The target is a C2 domain-containing protein from the plant order Lamiales, and the sequence used here may represent just one of its domains.

Target sequence: MECRVFEITLISANNLEKIRRICKMKVYATVSIGGGPPENEKRTPTDRNGESNPAWNFTVKYSINESMVQHLNTMLVVKLFCRRLLRCDTYIGEVHTSLKELFDYAESSGGSAILSLPVQKGSVNSQGGMRFSYRFGEKVTIDKLLLAESAVGGWPVNQC

The starting design is an 81-residue minibinder with this sequence: QIRKFDREVIFDFIDLFADIAKQESVSARDRRIARSLRRQAKRVRRRGAEGDDDFQRYLLRQLDEIFARNPSLYRAIFEPD

Modelled complex:
């Protein structure tokens, strides 16, 4: 089984739709890979000062198997929320793309890139964009015989 | 309706009182009250007492009084454009 690290830095968003009239927007992002359970979703700190142009520079690492990159339509999803006092946070929008598209885009750059995507709400573009950087680590091939012995002995296996 | 109080809630109060203090549509008296509440909230946070239920209820009561005197402020804060 072949795996690699996927590392993503949620850098910033810009020109987000203003949903508050008099209060600063306090924006955070969540990132997830695939349609999996909520446990793989990670959240940035809330940017309390950036308003419609928040910045986080927040890095998340995932261990992913090669089939998620090459064969499955595995999606990276980043959602944007505005934090509210005493009420549920307000959904602003999201960006999404496939791991394969990210991998292919970065191939000529040694497996890393910086990308900006338009923010969408539903099936249409909303106002604003989101910027992130990412890299794919090298493939690591795990010996299935060694993995079976390690499962008895507790070898760490980085799986998605 | 009401979000679970977490450790970020005190910062939500601090930010809200700062925003209220900037509103020209709010009386000078209520802007002064908002600035005072902001200072109180910051002091309580520095002491590590932001989770005190009595203090949180006090802040909510003070907000309710400000909104009662300024109903358009409530709509501007809680309703989308």
């Amino acid at each position: 089984m072949e795996c690699r690290v996927f590392e993503i830095t949620l850098i910033s968003a810009n020109n987000l739709e203003k949903i508050r009239r008099i209060c600063k927007m306090k924006v955070y992002a969540t990132v997830s890979i695939g349609g999996g359970p909520p446990e793989n979703e990670k959240r940035t700190p809330t940017d309390r000062n950036g308003e419609s142009n928040p910045a986080w520079n927040f890095t998340v690492k995932y261990s992913i198997n090669e089939s998620m990159v090459q064969h499955l339509n595995t999606m990276l999803v980043v959602k944007l929320f505005c934090r509210r006092l005493l009420r549920c946070d307000t959904y602003i929008g999201e960006v999404h793309t496939s791991l394969k598209e990210l991998f292919d885009y970065a191939e000529s750059s040694g497996g890393s890139a910086i990308l900006s995507l338009p923010v969408q709400k539903g099936s249409v573009n909303s106002q604003g964009g989101m910027r992130f950087s990412y890299r794919f680590g090298e493939k690591v091939t795990i010996d299935k015989l060694l993995l079976a012995e390690s499962a008895v002995g507790g070898w760490p296996v980085n799986q998605c | 309706q009401i979000r679970k109080f977490d450790r970020e809630v005190i910062f939500d109060f601090i930010d809200l009182f700062a925003d209220i203090a900037k509103q020209e549509s709010v009386s000078a008296r209520d802007r002064r009250i908002a600035r005072s509440l902001r200072r109180q909230a910051k002091r309580v946070r520095r002491r590590g007492a932001e989770g005190d239920d009595d203090f949180q209820r006090y802040l909510l009561r003070q907000l309710d009084e400000i909104f009662a005197r300024n109903p358009s402020l409530y709509r501007a804060i809680f309703e989308p454009d």

The site is formed mostly by target loops: I19 to K24, a stretch bearing R43, T46 and R48, and R83 to D89. Strand residues K26 and T90 complete it. Arginines and lysines abound, interspersed with the nonpolar I22, C23, L85 and L86. The binder approaches with its N-terminal loop and helices 1, 3 and 4. All structures and outcomes described here are computed predictions, with no measured affinities behind them.

## Mutant 1: F11R and F78V

With F11R and F78V, predicted affinity rises sharply over the starting design. In helix 1, R11 lies against target R48 as F11 did and adds a hydrogen bond through its backbone, although it brings like charges together. In helix 4, F78 rested on target R87, whereas the smaller V78 meets L86 and makes a backbone hydrogen bond to R84.

Binder L63 and F67 also reach L86, and D15 gains a salt bridge to target K26, while D6 loses its bridge to R83 and E8 its hydrogen bonds to T46 and R48. Better burial of L86 may explain the gain, but neither mutation is tested alone. Both are kept, and this mutant becomes the current lead.

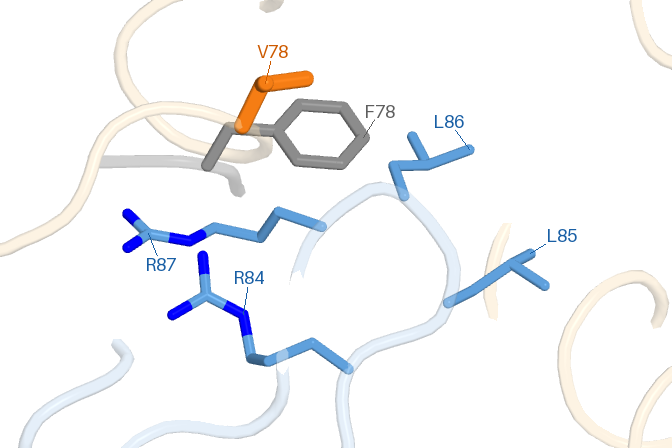
F78V with target R84, L85, L86 and R87, showing the old side chain in gray, the new one in orange and target residues in blue. Each close-up shows one of several predicted models, with close polar atoms joined by dashes; the text counts only contacts that most of the models share.

## Mutant 2: D15A and I77V

The pairing of D15A with I77V ranks worse than the current lead. Alanine at helix 1 position 15 gives up the aspartate's salt bridges to target K26 and R48. In helix 4, V77 retains the backbone hydrogen bonds to R20 and R84 and the contact with C23, but no longer reaches I22. Either loss could account for the decline, and neither mutation is kept.

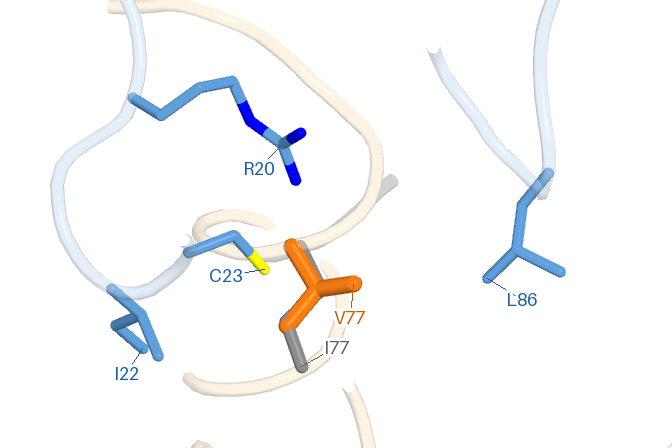
I77V beside target R20, I22, C23 and L86.

## Mutant 3: D12T and D19E

Predicted affinity falls steeply with D12T and D19E, and the binder cannot be placed reliably. In the current lead, helix 1 residue D12 forms salt bridges with target K26, R48 and R83 and lies against L85, while D19 only grazes I22, C23 and K24. Since D19E conserves a peripheral charge and D12T removes a central one, the threonine is the likelier cause.

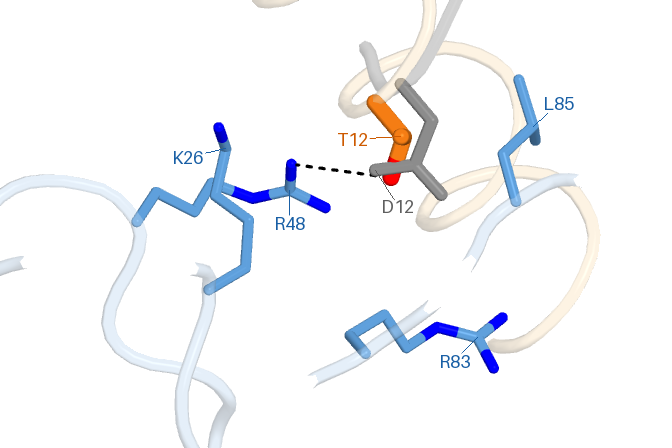
D12T among target K26, R48, R83 and L85.

## Mutant 4: E8Q, D12N and L63M

The combination of E8Q, D12N and L63M ranks far worse, again without a trustworthy model of the complex. The amides resemble the helix 1 acids in shape but cannot form the salt bridges of E8 to target R48, or of D12 to K26, R48 and R83. Lost charge is a plausible explanation, although M63 also replaces a helix 3 leucine that touches target L86.

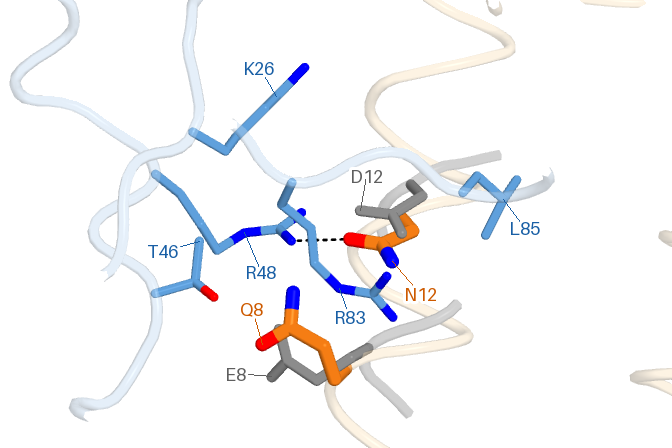
D12N and E8Q with target K26, T46, R48, R83 and L85.

## Mutant 5: D15E and Q23Y

D15E with Q23Y leaves predicted affinity essentially unchanged. E15 preserves the salt bridges to target K26 and R48, and the loop residue Y23 touches I22 as glutamine did. Position 15 thus seems to accept either length of acid, and the aromatic ring brings no evident benefit. The current lead stands.

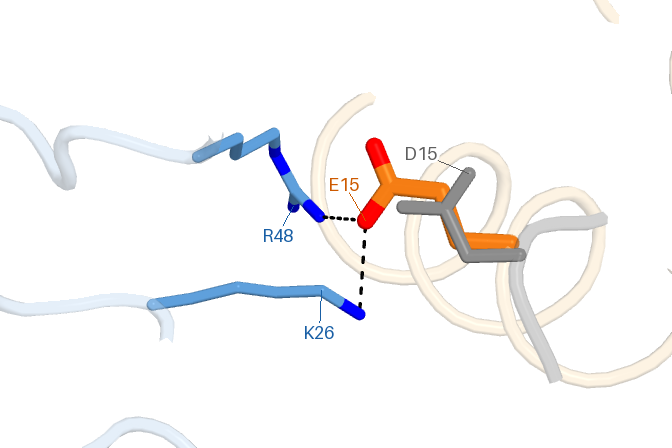
D15E facing target K26 and R48.

## Mutant 6: E8R, F67L and V78A

Introducing E8R, F67L and V78A causes a large fall in predicted affinity and leaves the binding mode unresolved. E8R puts a positive charge where the binder had paired with target R48. F67L in helix 3 and V78A in helix 4 both shrink side chains that cover target L86. Repulsion and poorer burial may both contribute.

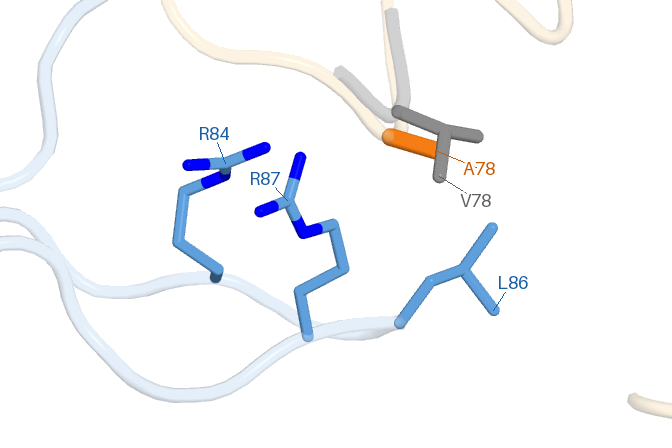
V78A near target R84, L86 and R87.

## Mutant 7: Q1H and P80A

The mutant carrying Q1H and P80A ranks better. Neither residue at position 1 holds a persistent contact with the target. In the C-terminal loop, P80 leaned on target R87, whereas A80 makes a backbone hydrogen bond to R84. Binder V78 and E79 gain backbone bonds to R87, while L63 slips off L86.

Removing the proline ring may let the tail settle against the target loop, although a contribution from H1 cannot be excluded. Both mutations enter the current lead.

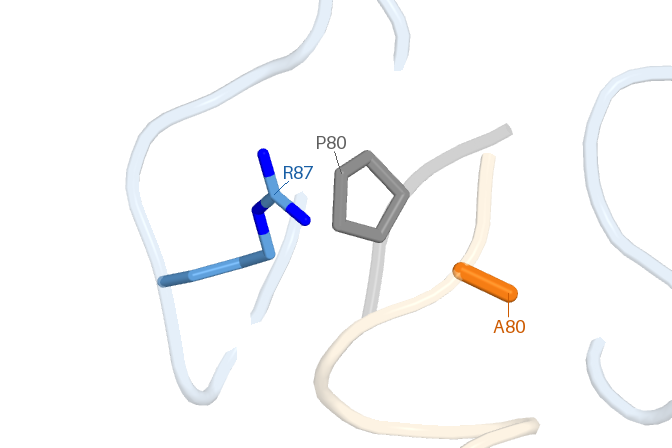
P80A next to target R87.

## Mutant 8: E8Q and D15N

With E8Q and D15N, predicted affinity falls markedly. Both amides hydrogen-bond to target R48, but the salt bridges from E8 to R48 and R83, and from D15 to K26 and R48, disappear. Because these replacements nearly preserve shape, the result suggests that neutral hydrogen bonding is a poor substitute for negative charge here. It does not reveal which acid matters more.

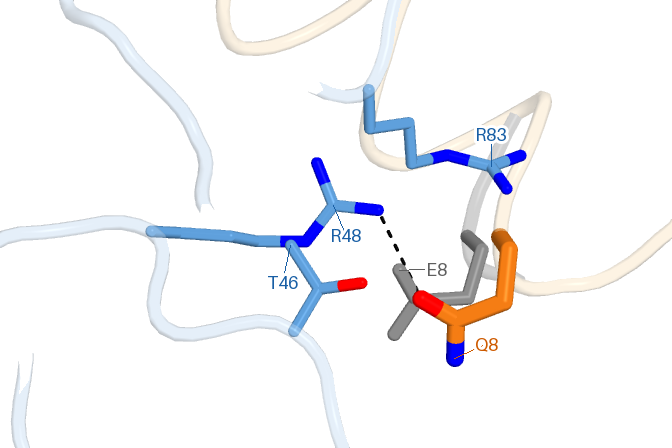
E8Q with target T46, R48 and R83.

## Mutant 9: R3K, V9T and F13Y

Together, R3K, V9T and F13Y raise predicted affinity. In the N-terminal loop, K3 keeps the arginine's salt bridge to target D89 and its hydrogen bond to the R84 backbone, and now lies against R83 despite their shared charge. In helix 1, V9 only brushed R83 and L85, but the similarly sized T9 has a hydroxyl and hydrogen-bonds to R83. Y13 rests on L85 as F13 did.

Binder H1 also picks up target C88, and E8 regains its bond to T46. The improvement belongs to the set as a whole, and all three mutations join the current lead.

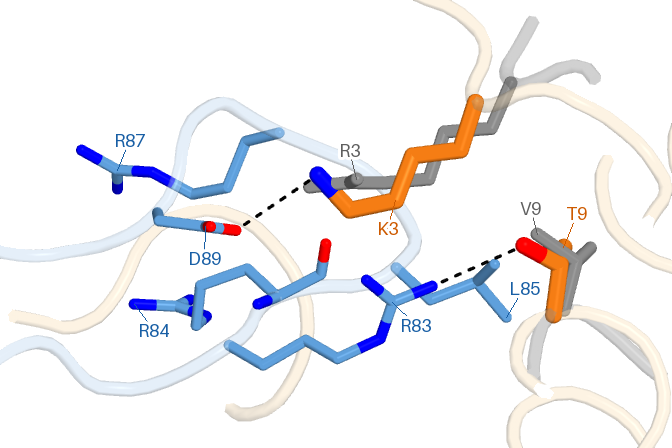
R3K and V9T with target R83, R84, L85, R87 and D89.

## Mutant 10: E8V and D15V

E8V with D15V ranks far worse, and no dependable pose emerges. In the current lead, E8 pairs with target R43 and R83 and hydrogen-bonds to T46, while D15 pairs with K26 and R48. Valine can supply none of these interactions, and its branched side chain is also less suited to a helix.

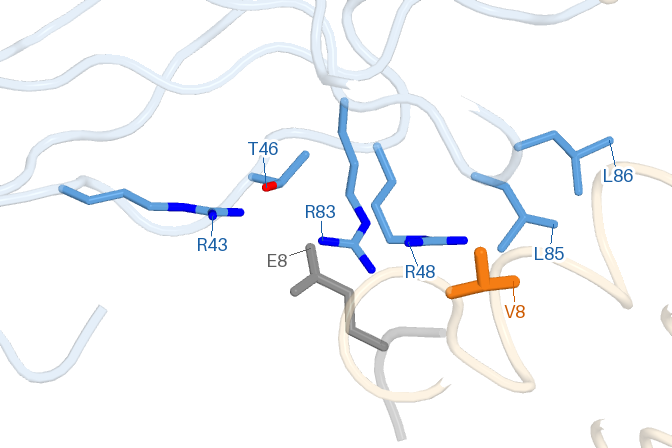
E8V, with the mutant laid onto the earlier design's pose, among target R43, T46, R48, R83, L85 and L86.

## Mutant 11: Y13F and A76E

Predicted affinity drops sharply with Y13F and A76E. F13 maintains the contact with target L85. In helix 4, A76 touched only I22, whereas E76 adds a salt bridge to R20, contacts with R21 and a backbone bond to R84. At the other end of the binder, H1 leaves C88, and K3 loses its packing against R83 and its bond to R84.

The local contacts do not explain so large a decline. Earlier leads tolerated F13, which casts some suspicion on E76, and a new salt bridge evidently does not guarantee a better design.

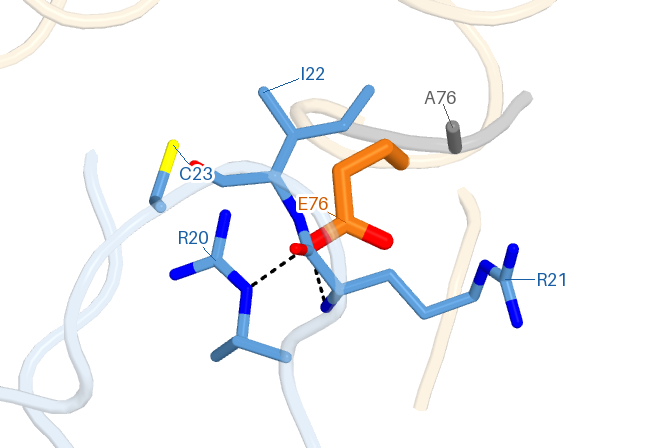
A76E alongside target R20, R21, I22 and C23.

## Mutant 12: E8W and I77L

The E8W and I77L mutant ranks much worse, and the binder shifts on the target. W8 lies on L85 and L86, abandoning the glutamate's interactions with R43, T46 and R83. L77 touches I22 and L86 but loses C23 and the backbone bonds to R20 and R84. New contacts, including a salt bridge from binder D19 to target K26, apparently fail to compensate.

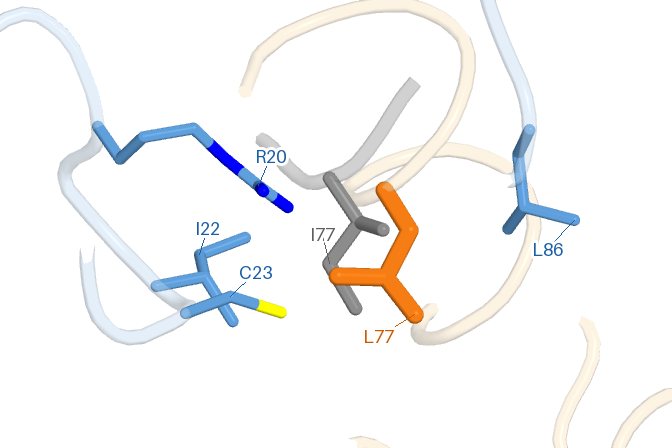
I77L with target R20, I22, C23 and L86.

## Mutant 13: K3H, L63M and F67V

K3H, L63M and F67V bring a steep fall in predicted affinity. H3 still bonds to the target R84 backbone and adds contact with L85, but an ordinary hydrogen bond replaces the salt bridge to D89. In helix 3, M63 sits more firmly against L86 than leucine did, while V67 loses the phenylalanine's hold on it. Binder Q23 and I77 also come away from I22, and I77 from C23, so the smaller residue at 67 may disturb packing beyond its own contact.

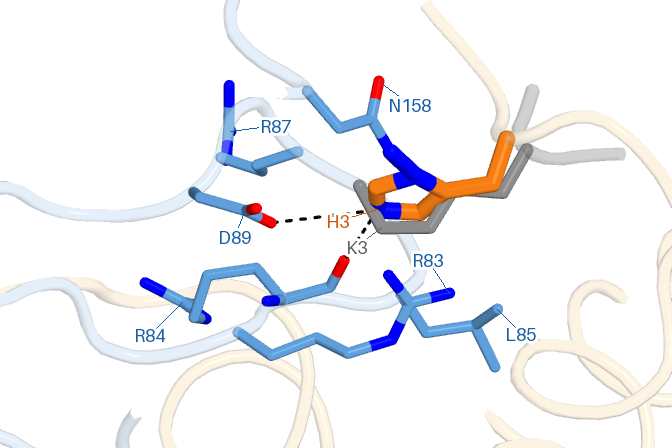
K3H with target R83, R84, L85, R87, D89 and N158.

## Mutant 14: R32A and R45L

With R32A and R45L, the ranking stays about level. Both positions lie in helix 2, and neither engages the target consistently before or after mutation. Removing positive charge away from the interface appears to offer little, even against so basic a site, and the current lead is retained.

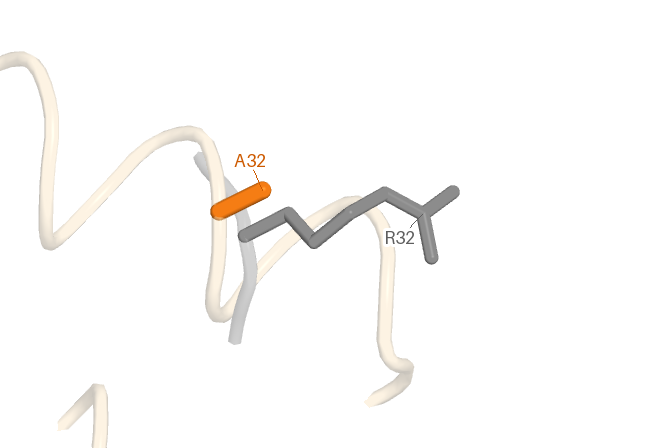
R32A, with no target residue near enough to be drawn.

## Mutant 15: R11K and L73R

Predicted affinity falls with R11K and L73R. K11 retains the packing and backbone bond with target R48. In helix 4, R73 finds no lasting partner where leucine skimmed I22. Nearby, binder A76 loses I22 and I77 loses its bond to R20, while H1 leaves C88. A charged residue may unsettle this nonpolar patch, though R11K could share the responsibility.

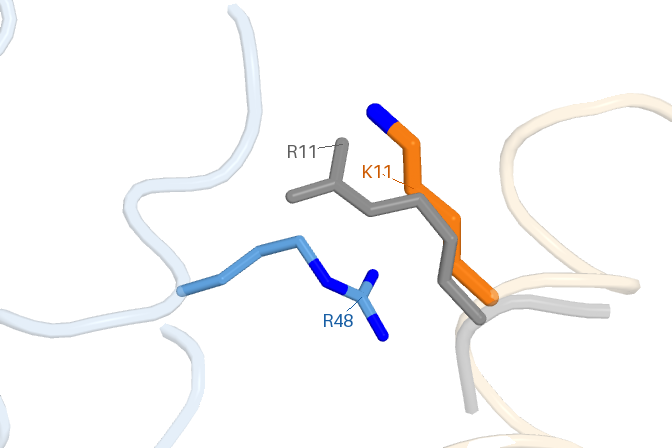
R11K beside target R48.

## Mutant 16: K3Y, T9Y and L60I

The combination of K3Y, T9Y and L60I ranks far below the current lead. Y3 moves onto target L86, forfeiting the salt bridge to D89 and the bond to R84. Y9 scarcely reaches R83, to which threonine was hydrogen-bonded, and I60 in helix 3 loses a marginal contact with L86. Binder K4 now engages R84 and L85, but E8 parts from R43 and T46. The bulky rings probably disrupt the polar network around R83.

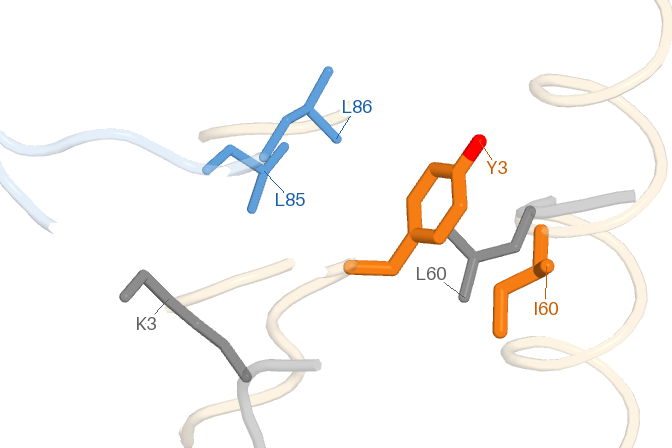
K3Y and L60I with target L85 and L86, the old binder laid onto the new pose.

## What the predictions favor

The best design is mutant 9, which carries Q1H, R3K, V9T, F11R, F13Y, F78V and P80A. It ranks far better than the starting design, and its interface is predicted with confidence.

Final sequence: HIKKFDRETIRDYIDLFADIAKQESVSARDRRIARSLRRQAKRVRRRGAEGDDDFQRYLLRQLDEIFARNPSLYRAIVEAD

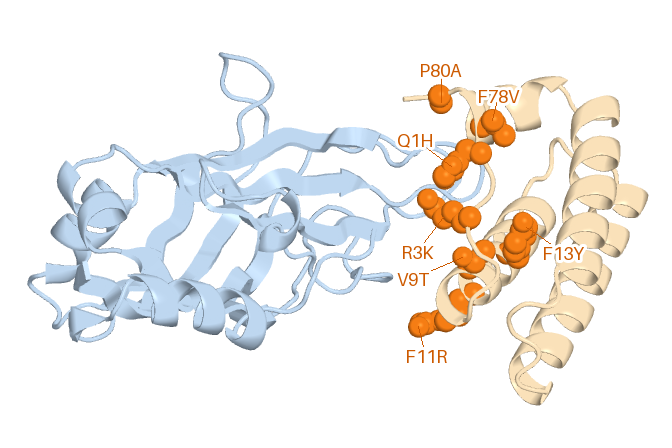
The whole final complex, with the target in pale blue, the binder in pale orange and side chains that differ from the start as orange spheres.

The predictions favor an acidic face on helix 1, with binder E8, D12 and D15 meeting target K26, R43, R48 and R83. Every mutant that removes one of these charges ranks worse, although always alongside another mutation, while glutamate is tolerated at 15. Around this face, the best design has a positive residue at 3 for target D89, a small hydroxyl-bearing residue at 9 for R83, arginine at 11 against R48 and an aromatic ring at 13 on L85.

The nonpolar target residues appear to want closely fitting partners: binder F67 and V78 for L86, A76 for I22, and I77 for I22 and C23. The backbone of binder residues 77 to 80 hydrogen-bonds to target R20, R84 and R87, with alanine favored over proline at 80 and D81 adding salt bridges to R84 and R87.

On this evidence, the changes to avoid are neutralizing or reversing the helix 1 acids, shrinking F67, replacing I77, placing aromatic rings at 3 or 9, and introducing charge at 73 or 76.